# Nanobody variants against the ribonuclease P protein component

The target is the ribonuclease P protein component from Bacillota: MNKDQTLRNNKEFRYVYDKGKSFANKYIVMFFIKNELGFNRVGFSTTKKLGNSVVRNKFKRRMKESYRLNKDKFKQGYDIVFLSRPSAKDIDYKSIESAILHLGKISKLLIKG

The starting nanobody, numbered sequentially along its chain, is: EVQLVESGGGVVQPGGSLRLSCAASGFTEDDIYFSWVRQAPGKGPEWVSSIILLVDIKLYADSVKGRFTISRDNSKNTLYLQMNSLRPEDTALYYCARDGGDDVLEGSKGYFDHSSQGTLVTVSS

Predicted complex (target, then binder):
């Protein structure tokens, strides 16, 4: 993903948390709000309850990779934050990808058809 | 079973302060939101403030920013709302609510599955 397609600072994350909608499943919470850019910007966060910094960074990278491989399935024009939950500590990559796609589905951010 | 008990309401003059408390049984670190909501007489519920527990981020409605402060004491499973510079329009029944996150398909900061009976705040001269 291009650097322009990521949320990079606390101010951008806090705006999505403050003004956006949220959806959750067992493993991941997704926050999102419409932007004025015509493309998505995506941020990845983990709860400190997930583990130490090595565990958290690995999980963030897996979420980022899962979104990157599936980004063409998502509607554009949104700022999105994916936030891990403690129950996601030991799930595999396939489960992370399934959780992200499920959130896209229930939030109606997936392109139909 | 999750139970929420509010306290700290009362009658106060404009410009005054109150601190509301919400004691929670079964409060967990997996909860997504813990929130204060208020309902003025004859009006619908209005979201006031939340903590996103997973990242400890505090959020406020525009009407209360700078005057109200949400906080939490993990050791006592207690949520607080410090209300300063109170105005007559802050008069309402205040209650706390949690979003447990278990099987929650949509979270909105003022609309949760669990809520309490509330504590009344009256701001009048």
């Amino acid at each position: 993903m291009n650097k322009d397609q990521t949320l990079r600072n606390n101010k951008e994350f806090r705006y999505v948390y403050d003004k956006g909608k949220s959806f959750a499943n067992k493993y991941i919470v997704m926050f999102f709000i419409k932007n004025e850019l015509g493309f998505n910007r995506v941020g990845f966060s983990t709860t400190k309850k997930l583990g130490n910094s090595v565990v958290r960074n690995k999980f963030k990278r897996r979420m980022k990779e899962s979104y990157r491989l599936n980004k063409d399935k998502f509607k554009q024009g949104y700022d999105i934050v994916f936030l891990s939950r403690p129950s996601a500590k030991d799930i595999d990559y396939k489960s992370i990808e399934s959780a992200i796609l499920h959130l896209g589905k229930i939030s109606k951010l997936l392109i139909k058809g | 079973e999750v139970q929420l008990v509010e306290s700290g309401g009362g009658v106060v003059q404009p410009g005054g302060s109150l601190r509301l408390s919400c004691a929670a049984s079964g409060f967990t670190e997996d909860d997504i939101y813990f929130s204060w909501v208020r309902q003025a007489p004859g009006k619908g519920p209005e979201w006031v403030s939340s903590i996103i527990l997973l990242v400890d981020i505090k959020l406020y409605a525009d009407s209360v920013k700078g005057r109200f402060t949400i906080s939490r004491d993990n050791s006592k499973n207690t949520l607080y709302l410090q209300m300063n510079s109170l105005r007559p329009e802050d008069t309402a029944l205040y209650y706390c609510a949690r979003d447990g996150g278990d099987d929650v398909l949509e979270g909105s900061k003022g609309y949760f599955d669990h809520s309490s009976q509330g504590t009344l705040v009256t701001v009048s001269s």

All structures and binding effects described here come from a prediction model, not from experiments.

## Round 1: V to D at position 104

The binder's V104 only grazes target A24. With aspartate there, the design is far less likely to bind, by the model. No reliable pose emerges to explain why, and the starting sequence remains the working design.

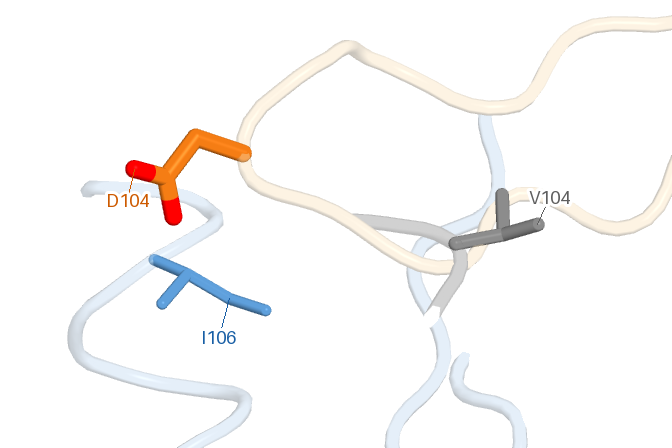
V to D at position 104 near target I106, overlaid on the earlier pose, with the old side chain gray, the new one orange and target residues blue. Only one of the repeated predictions is pictured each time, with dashes for its possible hydrogen bonds; a bond that most other predictions lack is treated as absent in the text.

## Round 2: L to N at position 54

The binder's L54 rests against target T47, L83 and P86, and its backbone hydrogen-bonds to T47. Asparagine makes predicted binding much weaker and is dropped. The model cannot place this variant with confidence; a polar amide probably suits this largely nonpolar patch poorly.

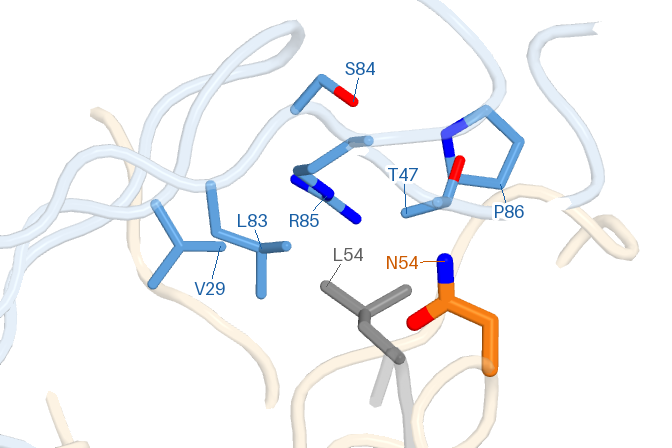
L to N at position 54, among target V29, T47, L83 and P86.

## Round 3: L to G at position 105

The binder's L105 makes only glancing contact with target F23. Predicted binding is stronger with glycine, which enters the working design.

G105 forms a backbone-to-backbone hydrogen bond with target A24. Binder I32 also gains contact with target R85, and binder V104 with target N25. Small, flexible glycine probably lets the loop settle against the target's strand.

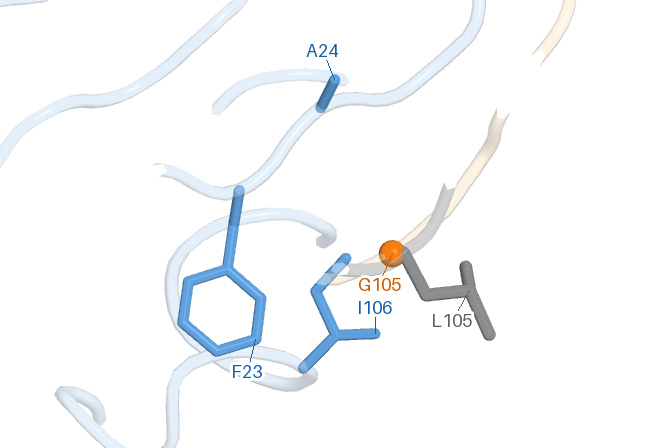
L to G at position 105, with target F23, A24 and I106.

## Round 4: I to V at position 32

The binder's I32 lies against target V29 and R85. By the model, the valine variant is less likely to bind, so isoleucine stays.

One carbon shorter, valine reaches V29 but not R85. Binder E29 also loses its packing and salt bridge with target K49, and binder V104 leaves target N25. Isoleucine's extra reach may help seat the surrounding loops.

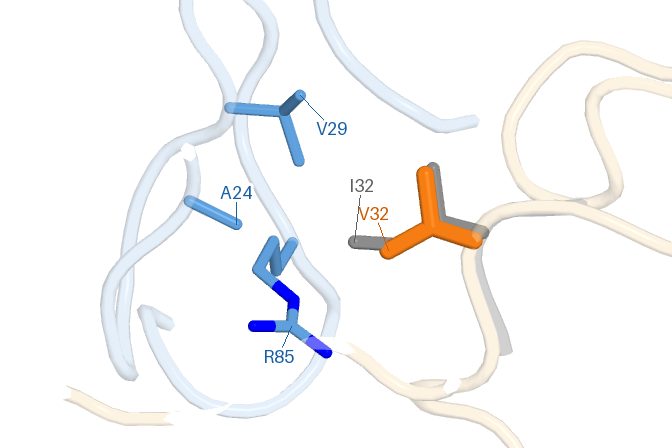
I to V at position 32, with target A24, V29 and R85.

## Round 5: D to Y at position 30

The binder's D30 holds target R85 through a salt bridge and a backbone hydrogen bond. Predicted binding is far weaker with tyrosine, and the edit is discarded.

Y30 keeps the backbone bond and leans on target R85 and S87, but cannot pair charges. Binder G101 loses its bond to R85, while binder E29 trades target K49 for P86. The added packing apparently cannot replace the lost polar interactions.

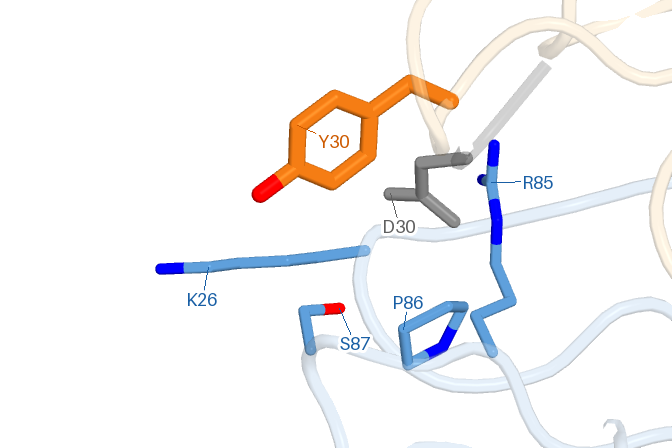
D to Y at position 30, with target R85, P86 and S87.

## Round 6: E to I at position 106

The binder's E106 packs against target F23. Isoleucine gives weaker predicted binding and is not kept.

The new side chain merely brushes target S22 and F23. Binder G100 gains a bond to target R85, but binder V104, G105 and G107 lose their respective contacts with target N25, A24 and S22. Branching close to the backbone may disturb the loop's fit along the strand.

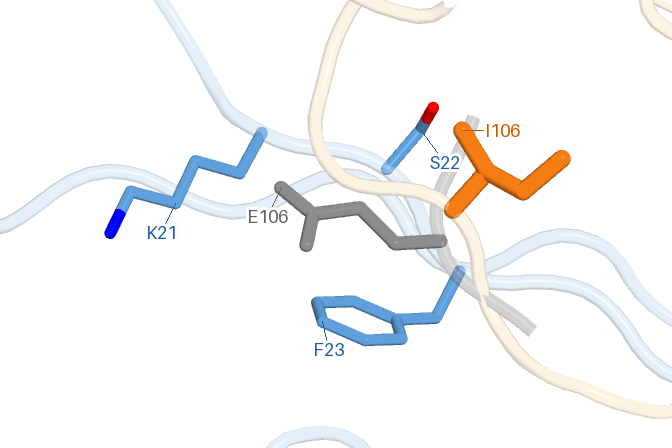
E to I at position 106, with target K21, S22 and F23.

## Round 7: V to D at position 104

In the working design, binder V104 now touches target N25. The model finds the aspartate variant more likely to bind, and the edit is carried forward.

D104 contacts both N25 and H102 of the target, polar neighbors that plausibly suit a carboxylate, and the backbone of binder G100 gains a hydrogen bond to target R85. This variant differs from that of round 1 only by G105, so aspartate's value depends on its neighbor, perhaps because glycine repositions the loop.

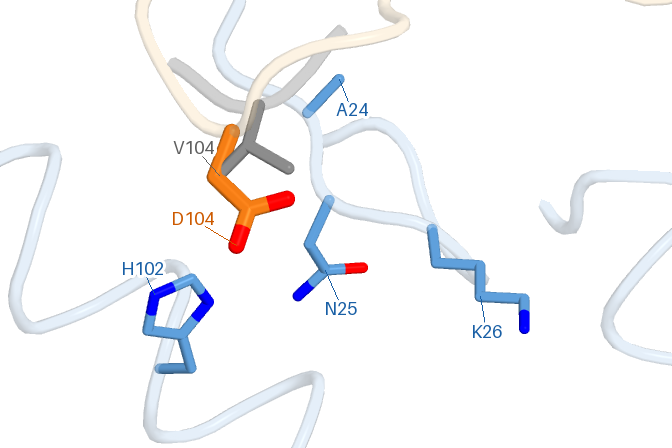
V to D at position 104, with target A24, N25, K26 and H102.

## Round 8: K to R at position 109

The binder's K109 donates a hydrogen bond to the backbone of target D18. Arginine strengthens predicted binding and joins the working design. It bonds to the backbones of both Y17 and D18 on the target, probably because its broad guanidinium group can span neighboring carbonyls.

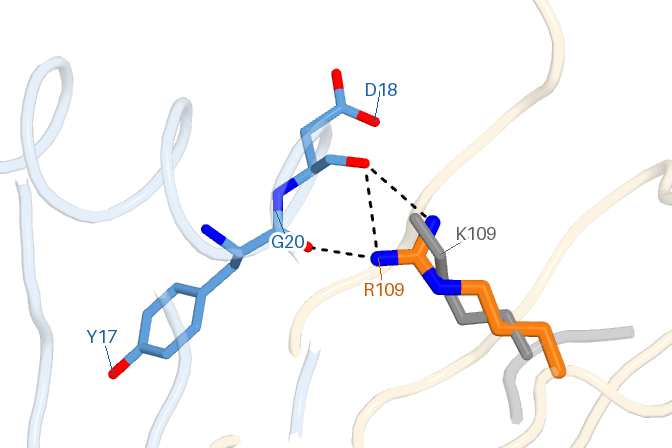
K to R at position 109, with target Y17, D18 and G20.

## Round 9: G to Y at position 101

The backbone of binder G101 hydrogen-bonds to target R85. With tyrosine, the model rates binding much less likely, so glycine remains.

Y101 finds no lasting partner. Bonds from binder Y33 to target S22 and from binder G100 to target R85 disappear, as does binder D104's contact with target N25. The loop may lack room for a ring or need glycine's flexibility.

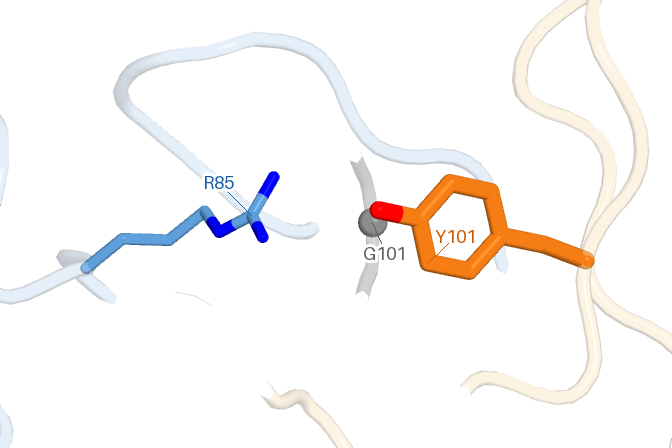
G to Y at position 101 with target R85, the old binder overlaid on the new pose.

## Round 10: E to V at position 29

The binder's E29 sits against target K49 and P86. Valine weakens predicted binding sharply and is set aside. There is no trustworthy pose to inspect, but removing a negative charge beside the lysine is a plausible cause.

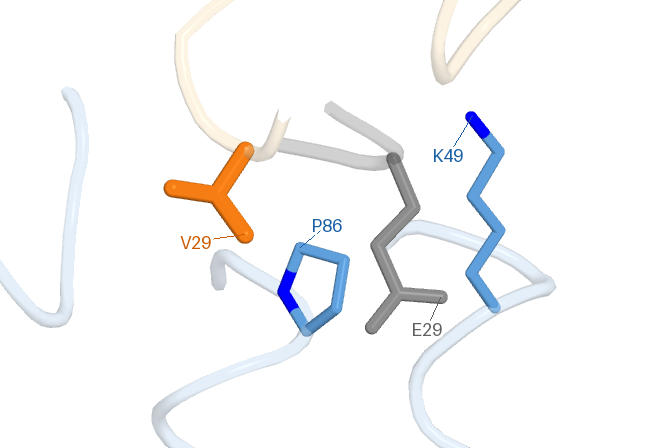
E to V at position 29, overlaid on the earlier pose, with target K49 and P86.

## Round 11: D to N at position 104

The binder's D104 nestles against target N25 and H102. The asparagine variant is less likely to bind, by the model, and aspartate stays. N104 only skims target A24, H102 and I106. Since the two side chains are similar in size, the charge probably matters.

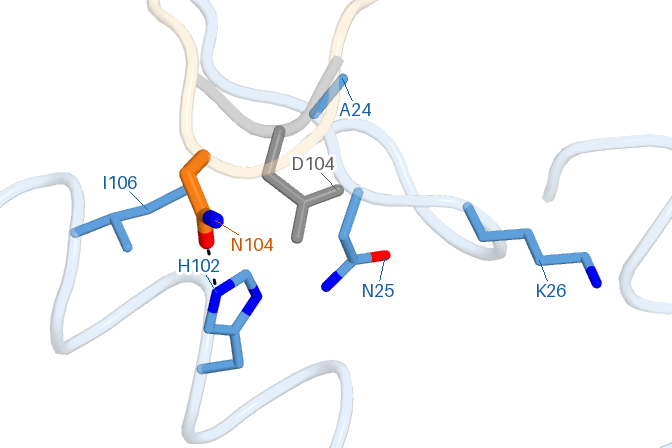
D to N at position 104, with target A24, N25, H102 and I106.

## Round 12: E to P at position 106

The binder's E106 rests on target F23. Predicted binding is about the same with proline, and the working design keeps glutamate. Proline also packs against F23, suggesting that this contact matters more than charge here.

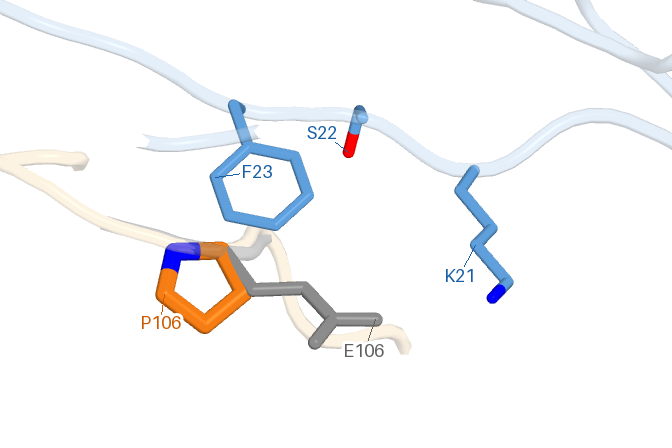
E to P at position 106, with target K21, S22 and F23.

## Round 13: D to A at position 30

The binder's D30 touches target P86, besides making its salt bridge and backbone bond with target R85. Alanine leaves the design far less likely to bind in the model and is rejected. Its pose is uncertain, but both a small and a large neutral replacement have now fared badly, which points to the salt bridge.

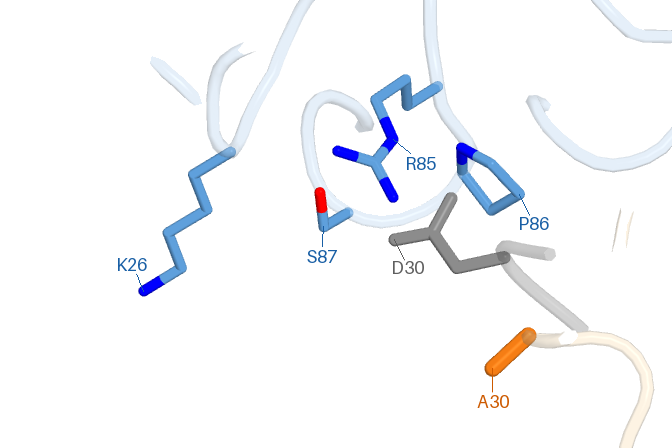
D to A at position 30, overlaid on the earlier pose, with target R85, P86 and S87.

## Round 14: G to D at position 105

The binder's G105 pairs its backbone with that of target A24. Predicted binding becomes much weaker with aspartate, so glycine is retained. The model settles on no dependable pose. As leucine also trails glycine, a side chain here may hinder the close backbone approach.

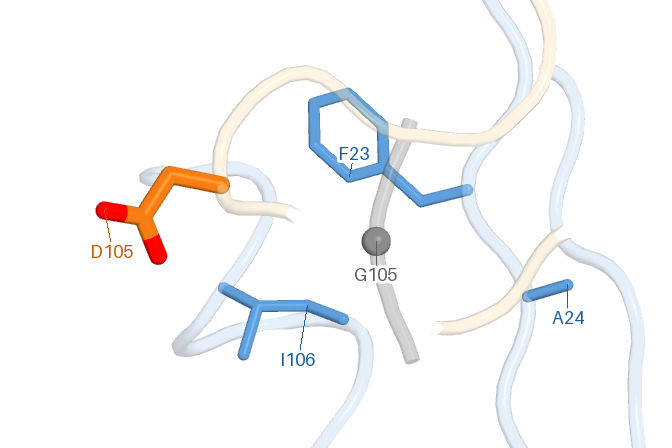
G to D at position 105, overlaid on the earlier pose, with target F23, A24 and I106.

## Round 15: E to S at position 106

The binder's E106 has target F23 as its packing partner. Serine makes binding far less likely, by the model, and is not adopted.

S106 scarcely reaches target S22 and F23. Binder G101 loses its bond to target R85, and binder D104 parts from target N25 and H102. Serine seems too small to brace the loop against F23 as glutamate and proline do.

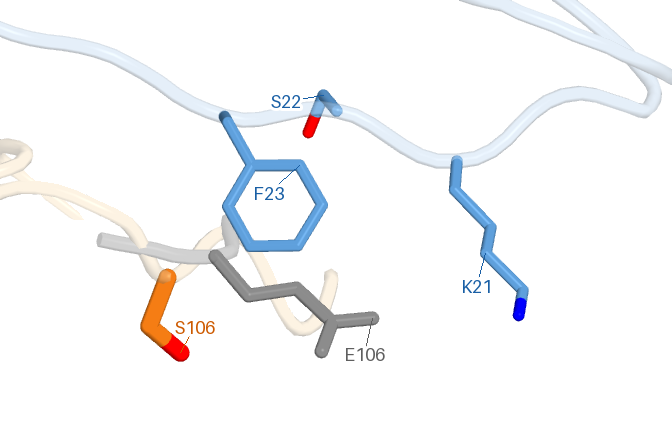
E to S at position 106, with target K21, S22 and F23.

## Round 16: D to N at position 103

The binder's D103 lightly touches target A24. With asparagine, predicted binding is far weaker, so aspartate stays. The binder shifts its pose, leaving N103 grazing target Y17. These faint contacts do not explain so large an effect.

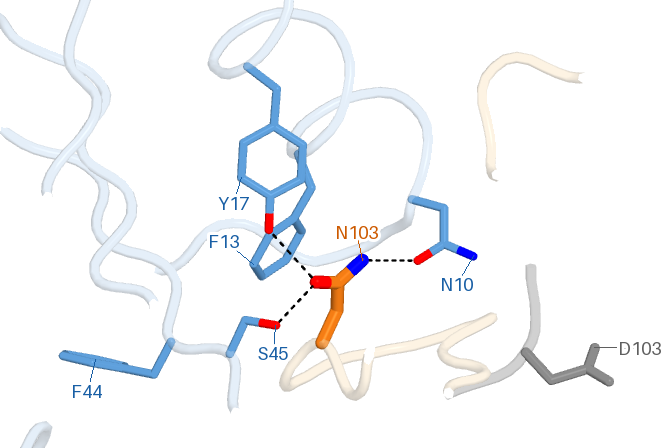
D to N at position 103 with target F13, Y17 and F44, the old binder overlaid on the new pose.

## Round 17: E to D at position 29

The binder's E29 contacts target K49 and P86. Aspartate leaves predicted binding essentially unchanged, and glutamate is kept. D29 gives up P86 but packs against K49 and forms a salt bridge with it. Set beside the valine result, this suggests that either acid will serve.

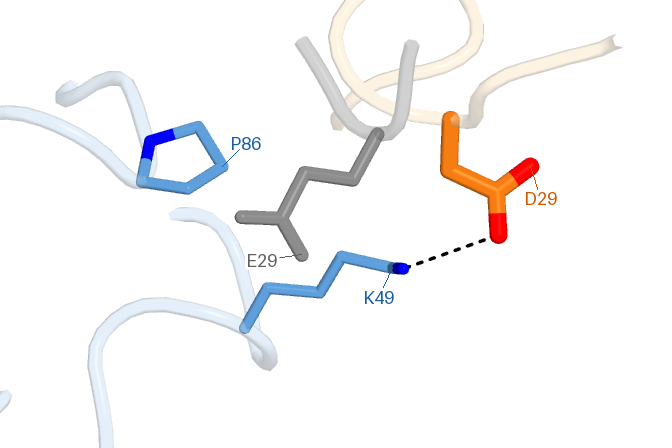
E to D at position 29, with target K49 and P86.

## What the predictions favor

The best design is that of round 8, carrying V to D at position 104, L to G at position 105 and K to R at position 109. Its predicted binding is far stronger than the starting nanobody's, and the model is confident of its interface.

Its sequence is: EVQLVESGGGVVQPGGSLRLSCAASGFTEDDIYFSWVRQAPGKGPEWVSSIILLVDIKLYADSVKGRFTISRDNSKNTLYLQMNSLRPEDTALYYCARDGGDDDGEGSRGYFDHSSQGTLVTVSS

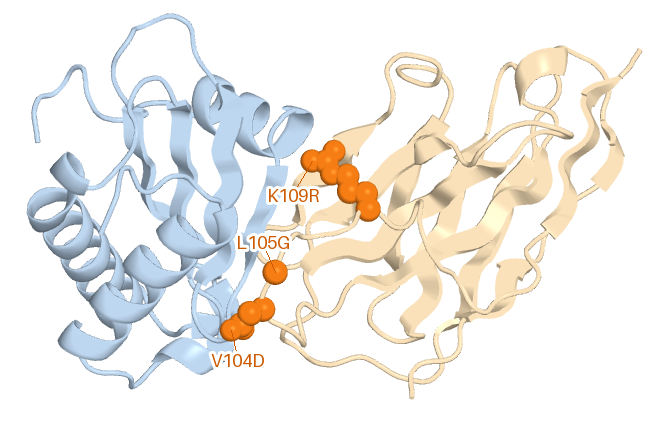
The final complex, with the target pale blue, the binder pale orange and side chains that differ from the start as orange spheres.

The predictions favor a binder loop lying close along target S22 to A24. Glycines at binder positions 105 and 107 supply backbone hydrogen bonds, while glutamate or proline at 106 rests on target F23. Aspartate is preferred at 104 provided 105 is glycine, and arginine at 109 reaches the backbone of target Y17 and D18.

The target's basic residues appear to call for acids: either one at binder position 29 for K49, and aspartate at 30 for R85, which also bonds to the backbones of binder G100 and G101. Nonpolar packing comes from binder I32 on target V29 and binder L54 on target L83 and P86. Binder I52, V55, I57 and L59 surround target Y17, though no edit tests them.

The predictions argue against neutral replacements for the binder's acids at 29, 30 and 103, a shorter side chain at 32, a polar one at 54, added bulk at 101 or 105, and residues at 106 that lose their hold on target F23.